# Side-chain replacements in a nanobody against a TetR family regulator

The target was a TetR family transcriptional regulator from Actinomycetes, possibly a single domain of it: MALLWGIDERAKRGPKPGISVDRIVFTAIGIADAEGLEAVSMRKIAGHLGVGTMSLYRHVPGKAELLDLMLDGVGSIEPEDAEHLRSQPTWRDRMRELAHSFWEHYLAHPWLLHVDQGRPVLGPNGLDSFELALSVFDGLLLTDQEKVGFITSLDSTAAGLARVHVNAKQAEARTGISDQEFWEAQSPALESAMESGRYPRIASLADDSFSALDEETFTFAMDRMLDGLEVLIEHRRKTGWTPPPAGARVFDEECREGETV

The starting binder was a nanobody, numbered sequentially along its chain: QVQLQESGGGLVQAGGSLRLSCTTSGLTLEKYALSWFRQAPGEEREFVGAILGGSSVTDYADSVKGRFTISRDNAKNTFYLQMNSLKTEDTAVYYCAAARKEPWSPDGPYDYWGQGTQVTVSS

Computed backbone of the complex, before any changes:
Amino acid sequence: MALLWGIDERAKRGPKPGISVDRIVFTAIGIADAEGLEAVSMRKIAGHLGVGTMSLYRHVPGKAELLDLMLDGVGSIEPEDAEHLRSQPTWRDRMRELAHSFWEHYLAHPWLLHVDQGRPVLGPNGLDSFELALSVFDGLLLTDQEKVGFITSLDSTAAGLARVHVNAKQAEARTGISDQEFWEAQSPALESAMESGRYPRIASLADDSFSALDEETFTFAMDRMLDGLEVLIEHRRKTGWTPPPAGARVFDEECREGETV
Amino acid sequence: QVQLQESGGGLVQAGGSLRLSCTTSGLTLEKYALSWFRQAPGEEREFVGAILGGSSVTDYADSVKGRFTISRDNAKNTFYLQMNSLKTEDTAVYYCAAARKEPWSPDGPYDYWGQGTQVTVSS
Repeated sequence: MALLWGIDERAKRGPKPGISVDRIVFTAIGIADAEGLEAVSMRKIAGHLGVGTMSLYRHVPGKAELLDLMLDGVGSIEPEDAEHLRSQPTWRDRMRELAHSFWEHYLAHPWLLHVDQGRPVLGPNGLDSFELALSVFDGLLLTDQEKVGFITSLDSTAAGLARVHVNAKQAEARTGISDQEFWEAQSPALESAMESGRYPRIASLADDSFSALDEETFTFAMDRMLDGLEVLIEHRRKTGWTPPPAGARVFDEECREGETV
Repeated sequence: QVQLQESGGGLVQAGGSLRLSCTTSGLTLEKYALSWFRQAPGEEREFVGAILGGSSVTDYADSVKGRFTISRDNAKNTFYLQMNSLKTEDTAVYYCAAARKEPWSPDGPYDYWGQGTQVTVSS
């Protein structure tokens, strides 16, 4: 925790030139982005920085702490990106920008797709990012649970679809075989199965049904999630809905009316 | 052929702001660590800061933290140095540089360099 917030008792004596927690984390993220998380080691980081491994342990006690710092490190927000998001004209445009930033985030740091983030680390970059994400809901007629749940749903959808995309790219790089070539090699077995009559829905799929399993699929899913949220907000606006008292965690009974449409 | 070219340098009063651009050609920014360096007369070239291409992950020299911000625009093949709260000691020739992420160090070596742009901060 103290390392995430820059509260390090060793920092009171002044840092030595050329090494800092920030530089160690920057280097570690660079290795992870280029070669995967498994390539990250204290020895490799030390080699990149031109220092002994003992010097690193003075700043970061171990790999678990380093991973926490890396997870927060990738959450940093460029001021221009935050300004761009805020400048979008509607809440829906801001939400689209936020959702695409989640997609781009996983593509930039594919190793995130293989890290358990069920208990998010409470660092300054993560808090700044979450604060910015919550700001998109300013003035919208939603409960706090609904805001957090929607952000989580967008993020989970981005991660799930990004994993499919990244895995396909990595398979091609590893094997030298494109997705098209891989599926063409499967064709004879699939033809037999499709002719069996067991799979009528699969057999009827257009040849290009899988060609858009990427950002276009994410955009489609995101837009449908935004459509549903807009229906809820508009209904609440028309019916004079007000948020529950502070600290209450209740399901809004009005949400059930949307289920019949 | 790879080329890097800085722009946006000039004269500015202390406390002022200036934005430098590094326009690249022949690079896929996502594969590179993208950096700014500076060199004052009679001094060694000094690391200013870096951004990992394709992301918002940055690292800065202590002397500029909180005042300088690096960003990039992959669509324009350009990365930037926003310099705020400028001091007279920031006067230097500023260089942009790029290195493949492996093997790589913030201090160098870098594969490609721009020609430099002068920044002068008057009191």

The site lay mainly on the target's helices, from D22 to A34 and at H48, L49, G73, V74, D81 and A108, with E78 and H109 in loops. All structures and changes in binding were computed, not measured. Each round was compared with the template, the best design up to that point.

## CDR2, CDR3 and the helical face

Round 1 made I51L in CDR2 of the starting binder, which had no reliable pose from which to read contacts. The I51L variant was predicted to bind worse and was dropped. It also lacked a reliable pose, leaving the decline unexplained.

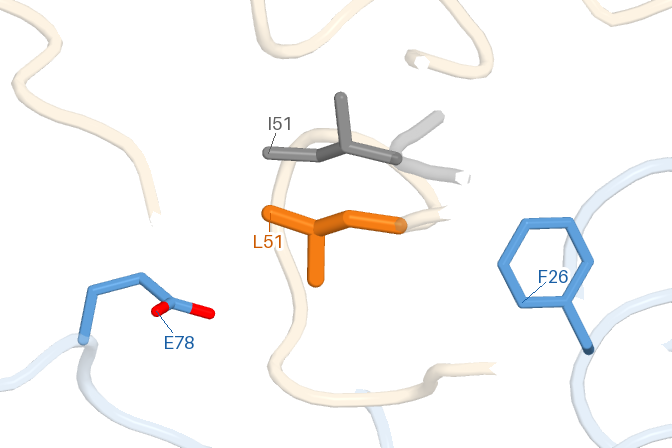
I51L near target F26 and E78, with the old side chain gray, the new one orange and target residues blue. Each close-up shows one of several predicted models, with close polar atoms joined by dashes; the text follows the consensus of the predictions, so the two can differ.

Round 2 made K101M/W104Y in CDR3, again with no prior contacts to go on. With this pair, the binder was predicted to bind more tightly, and it became the template. A defined pose emerged, with M101 against target G30, I31 and H48, while Y104 made no lasting contact. Uncharged methionine plausibly suited this largely nonpolar patch better than lysine, though neither replacement was tested alone.

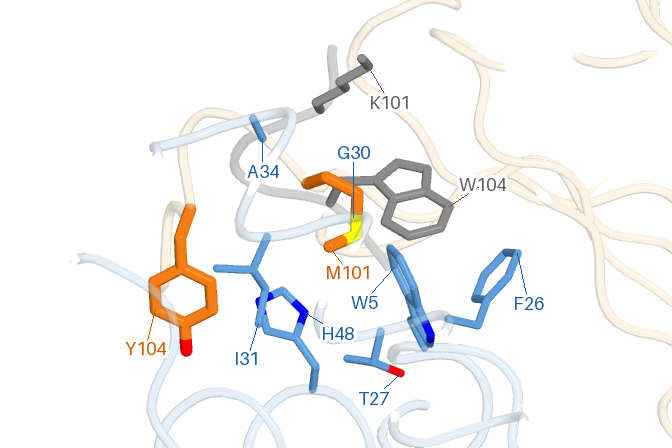
K101M/W104Y with target F26, G30, I31 and H48.

Round 3 made L52R in CDR2, where leucine had rested on target F26, I29 and G30. The computed verdict was greatly reduced binding. The pose became uncertain, probably because a charged group was hard to bury on that hydrophobic surface.

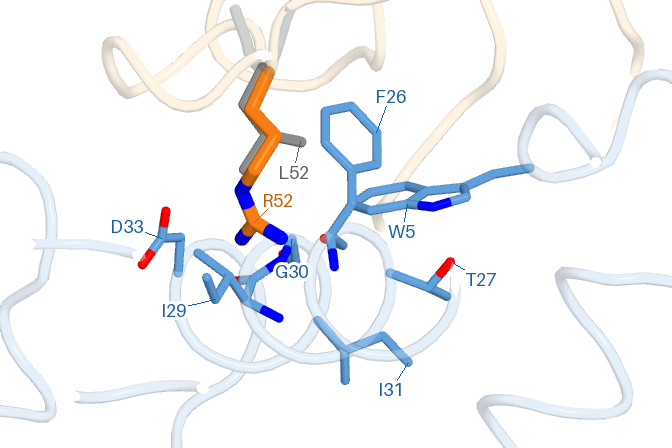
L52R overlaid on the template's pose, with target F26, I29 and G30.

## The CDR2 turn and surrounding positions

Round 4 made G54E/D59E in CDR2. G54 had grazed target A108, and D59 had lain against target R23 and F26, close to the like-charged D22. Predicted binding went sharply downward, and no dependable pose remained. A longer acid near D22 or the loss of a flexible glycine could have been responsible.

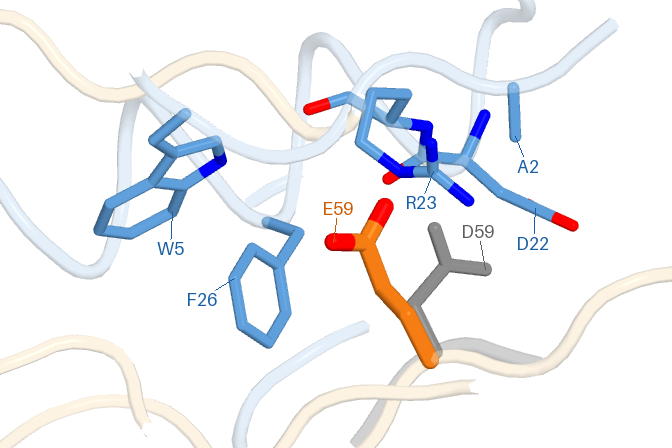
D59E overlaid on the template's pose, with target D22, R23 and F26.

Round 5 made G54S/Y110Q, replacing the glycine beside target A108 and a CDR3 tyrosine with no persistent target contact. The variant's modelled affinity was far lower than the template's. Its placement was unresolved. The contacts offered little explanation, though either original residue might have maintained its loop's shape.

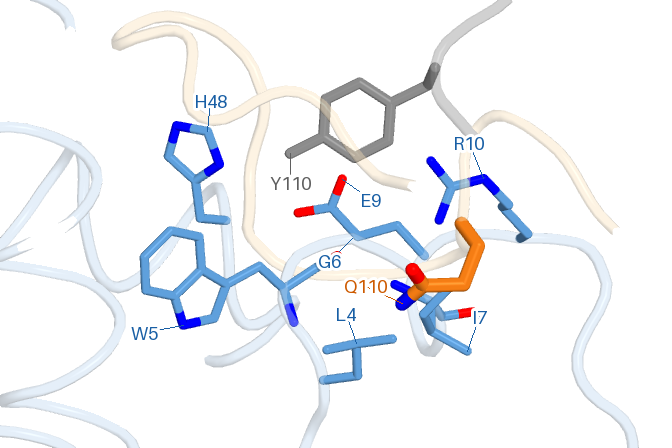
Y110Q overlaid on the template's pose, with target L4, W5 and H48.

Round 6 made S55H/D111N. S55 in CDR2 had brushed target D33, A108 and H109, while D111 in CDR3 had no regular partner on the target. In the model, the pair severely impaired binding. No credible pose survived. Histidine may have crowded the turn, but its effect could not be separated from the loss of the acid.

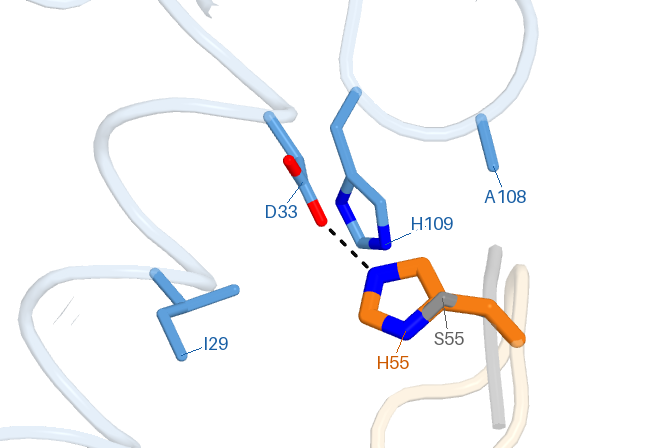
S55H with target I29, D33, A108 and H109.

Round 7 made L52H/G54R, changing the leucine on target F26, I29 and G30 and the glycine near target A108. The variant was predicted to bind much worse. It could not be placed reliably, consistent with another polar residue fitting poorly at 52, although G54R may have contributed.

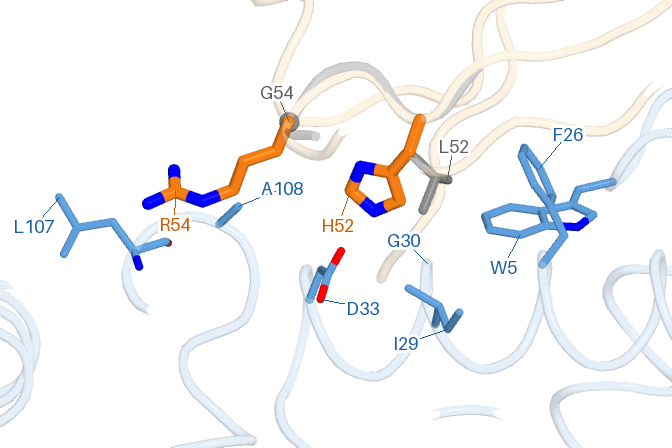
L52H/G54R overlaid on the template's pose, with target F26, I29, G30 and A108.

Round 8 made I51T in CDR2, where isoleucine had only skimmed target F26. With I51T, the binder was expected to bind far less tightly. The pose was lost. This position usually faces the nanobody's core, so isoleucine's size and shape may have braced CDR2, which would also fit the I51L result.

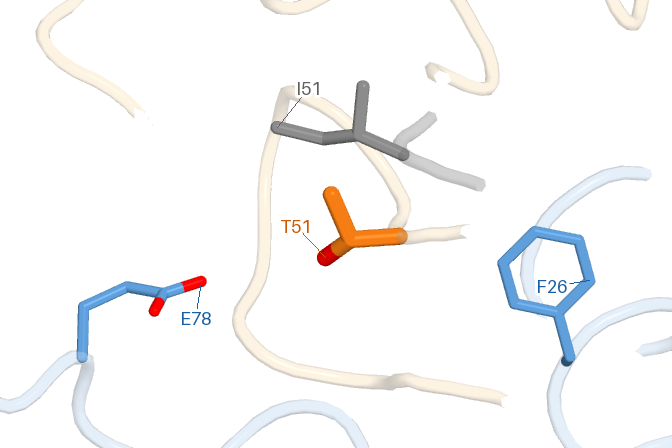
I51T with target F26 and E78.

Round 9 made S56R in CDR2, where serine had lightly touched target E78. The predicted verdict was improved binding, and this variant succeeded K101M/W104Y as the template. R56 lay against target D81 and formed a salt bridge with it. Its length and positive charge probably let it reach an acid that serine could not.

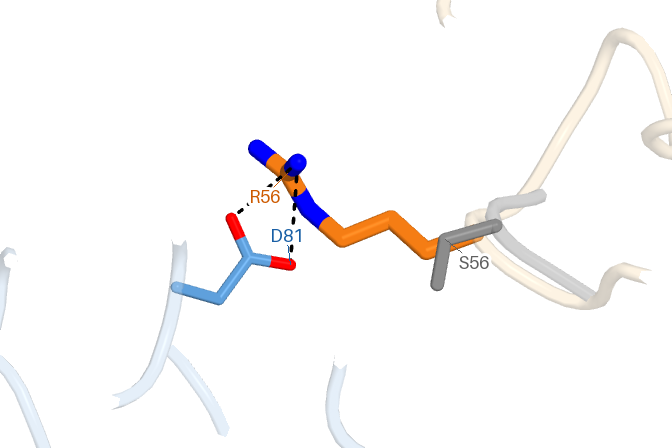
S56R with target D81.

## The rim of the interface

Round 10 made E102K in CDR3, where glutamate had grazed target A34 and E35. Computed binding moved downward, and the template stood. K102 rested against E35 without forming a salt bridge. The charge reversal looked complementary, and the contacts did not explain the loss.

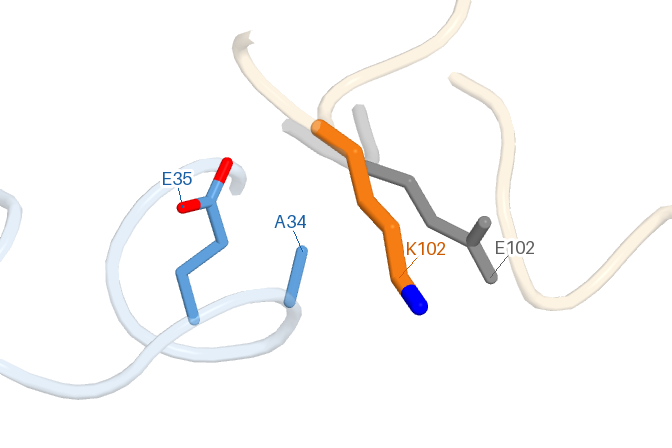
E102K with target A34 and E35.

Round 11 made D111E, lengthening a CDR3 acid that had no steady hold on the target. The variant's predicted affinity was higher than the template's, so D111E was carried forward. E111 made no lasting contact either, suggesting an indirect effect, perhaps on loop shape.

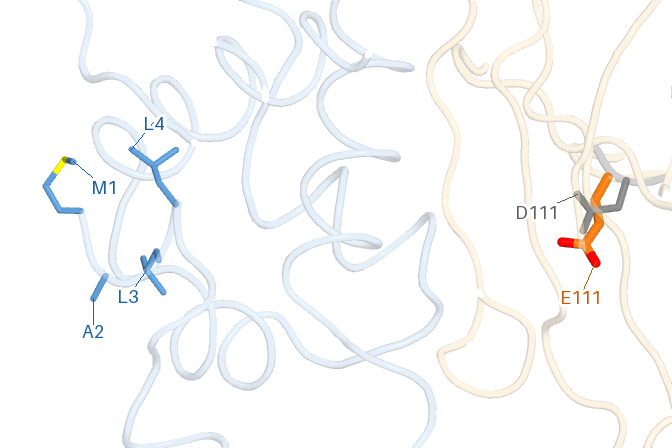
D111E with target M1, A2, L3 and L4.

Round 12 made G54R alone, at the glycine bordering target A108. The replacement was modelled to impair binding and was not kept. R54 only brushed target D33 and A108, and the pose shifted, bringing binder Y104 against target H48. Every variant lacking G54 had fared worse, so the turn may have needed glycine's backbone freedom.

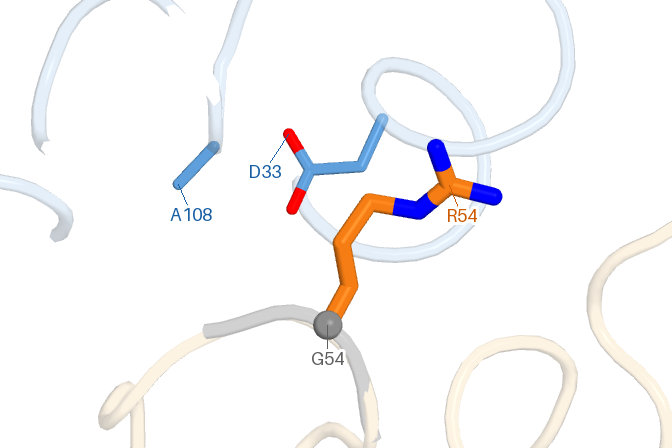
G54R with target D33 and A108.

Round 13 made E102K/P103N in CDR3. E102 had by then settled against target E35, while P103 had no stable target contact. The variant was predicted to bind better and became the template. K102 merely grazed target H48 and N103 found no steady partner, but the pose moved. Binder D59 left target D22 and formed a salt bridge with target R23. Binder V57 gained contact with target F26 as binder A33 lost it, and M101 reached target A34. Since E102K alone had hurt, removing the rigid proline, by itself or together with the lysine, probably allowed this reseating.

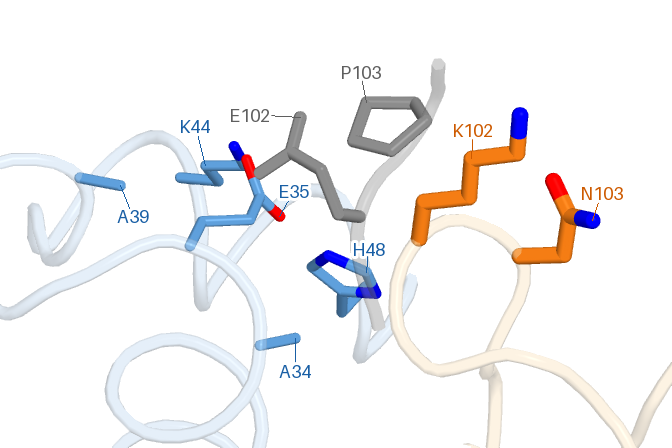
E102K/P103N with target A34, E35 and H48.

## Around the target's F26 and its neighbours

Round 14 made V57A/D59Q in CDR2. V57 had nestled against target F26, I29 and V74, and D59 had touched F26 while pairing with target R23. With these replacements, the binder was predicted to bind far less tightly. No trustworthy pose remained. The pair removed both hydrophobic bulk and the salt bridge's charge, and either loss could have mattered.

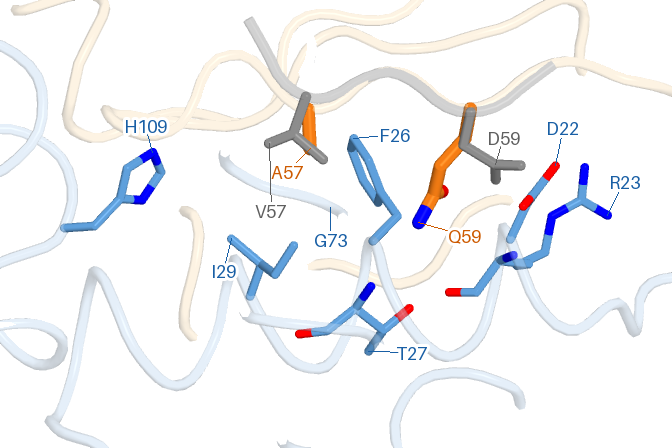
V57A/D59Q overlaid on the template's pose, with target R23, F26 and I29.

Round 15 made G54R/N103R, replacing the glycine at the edge of target A108 and an asparagine with no consistent target contact. The modelled verdict was greatly reduced binding. The pose became indeterminate. G54R had already been unfavorable alone, and a further positive charge beside binder K102 may have compounded it.

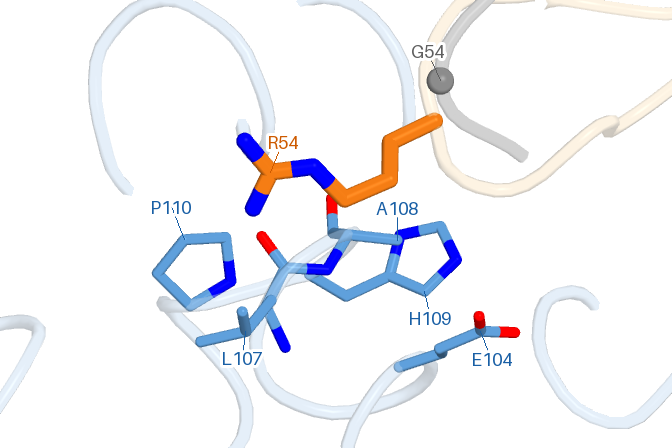
G54R overlaid on the template's pose, with target L107, A108 and H109.

Round 16 made A33V/P106W. Binder A33 in CDR1 no longer held a target contact, and P106 in CDR3 had sat on target R23 and L49. Predicted binding went upward, giving a new template. V33 reached target F26, and W106 kept the proline's partners. Binder M101 picked up target I31 and H48, while binder S105 lost a hydrogen bond to the H48 backbone. Larger nonpolar side chains likely filled the interface better, though their separate shares were unknown.

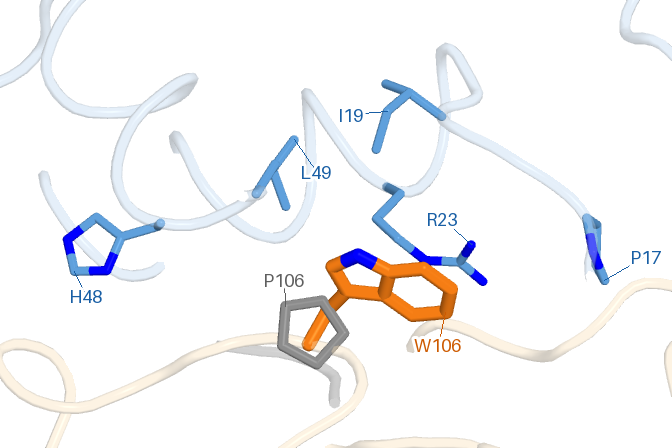
P106W with target R23, H48 and L49.

Round 17 made A50V/L52N in CDR2, where both original residues had lain on target F26 and L52 had also covered I29 and G30. The variant's computed affinity was far below the template's, and it was set aside. It had no secure pose. Asparagine probably suited the hydrophobic patch poorly, like the earlier polar replacements, and valine may have added crowding.

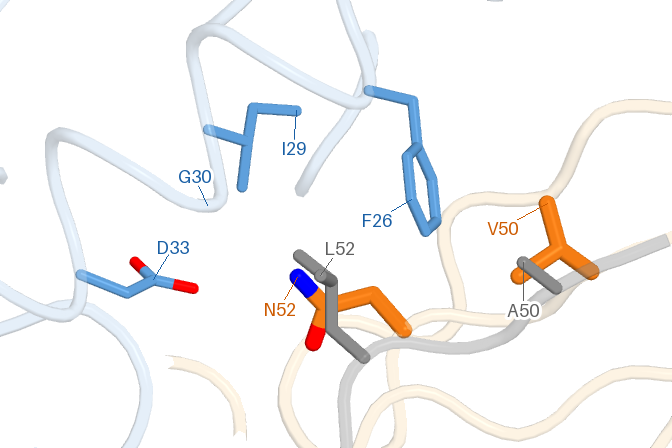
A50V/L52N overlaid on the template's pose, with target F26, I29 and G30.

## The assembled interface

The best design came from round 16 and carried A33V/S56R/K101M/E102K/P103N/W104Y/P106W/D111E. It had a confidently modelled interface and was predicted to bind far better than the start.

Its sequence was: QVQLQESGGGLVQAGGSLRLSCTTSGLTLEKYVLSWFRQAPGEEREFVGAILGGSRVTDYADSVKGRFTISRDNAKNTFYLQMNSLKTEDTAVYYCAAARMKNYSWDGPYEYWGQGTQVTVSS

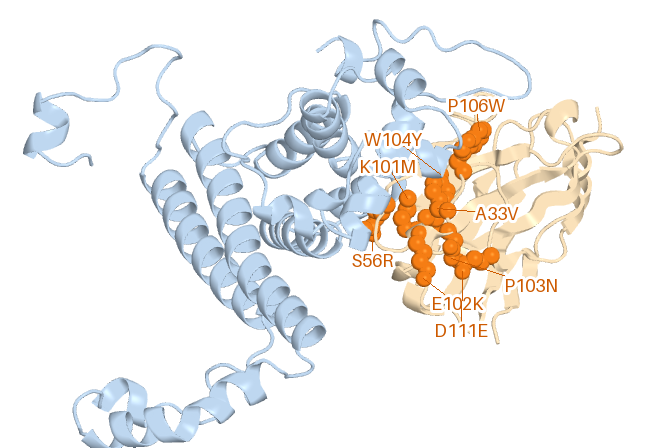
The final complex, with the target pale blue, the binder pale orange and side chains that differ from the start as orange spheres.

The predictions favored a hydrophobic center around target F26, supplied by binder V33, A50, L52, V57 and Y104. Beside it, they favored a long uncharged side chain, M101, across target T27, G30, I31, A34 and H48, and a broad aromatic one, W106, over target R23 and L49. Binder Y104 also hydrogen-bonded through a backbone group with target H48.

At the edges, the models favored charges that formed salt bridges: binder R56 with target D81, binder D59 with target R23, and framework K65 with target D22. The framework further engaged R23 through F47 and the backbone of Y60. Away from firm contacts, the predictions preferred I51, G54, E111 and the K102/N103 pair in the binder. They argued against polar residues at 52, replacing I51 or G54, giving up V57 and D59 together, and adding a charge merely because an opposite one lay nearby.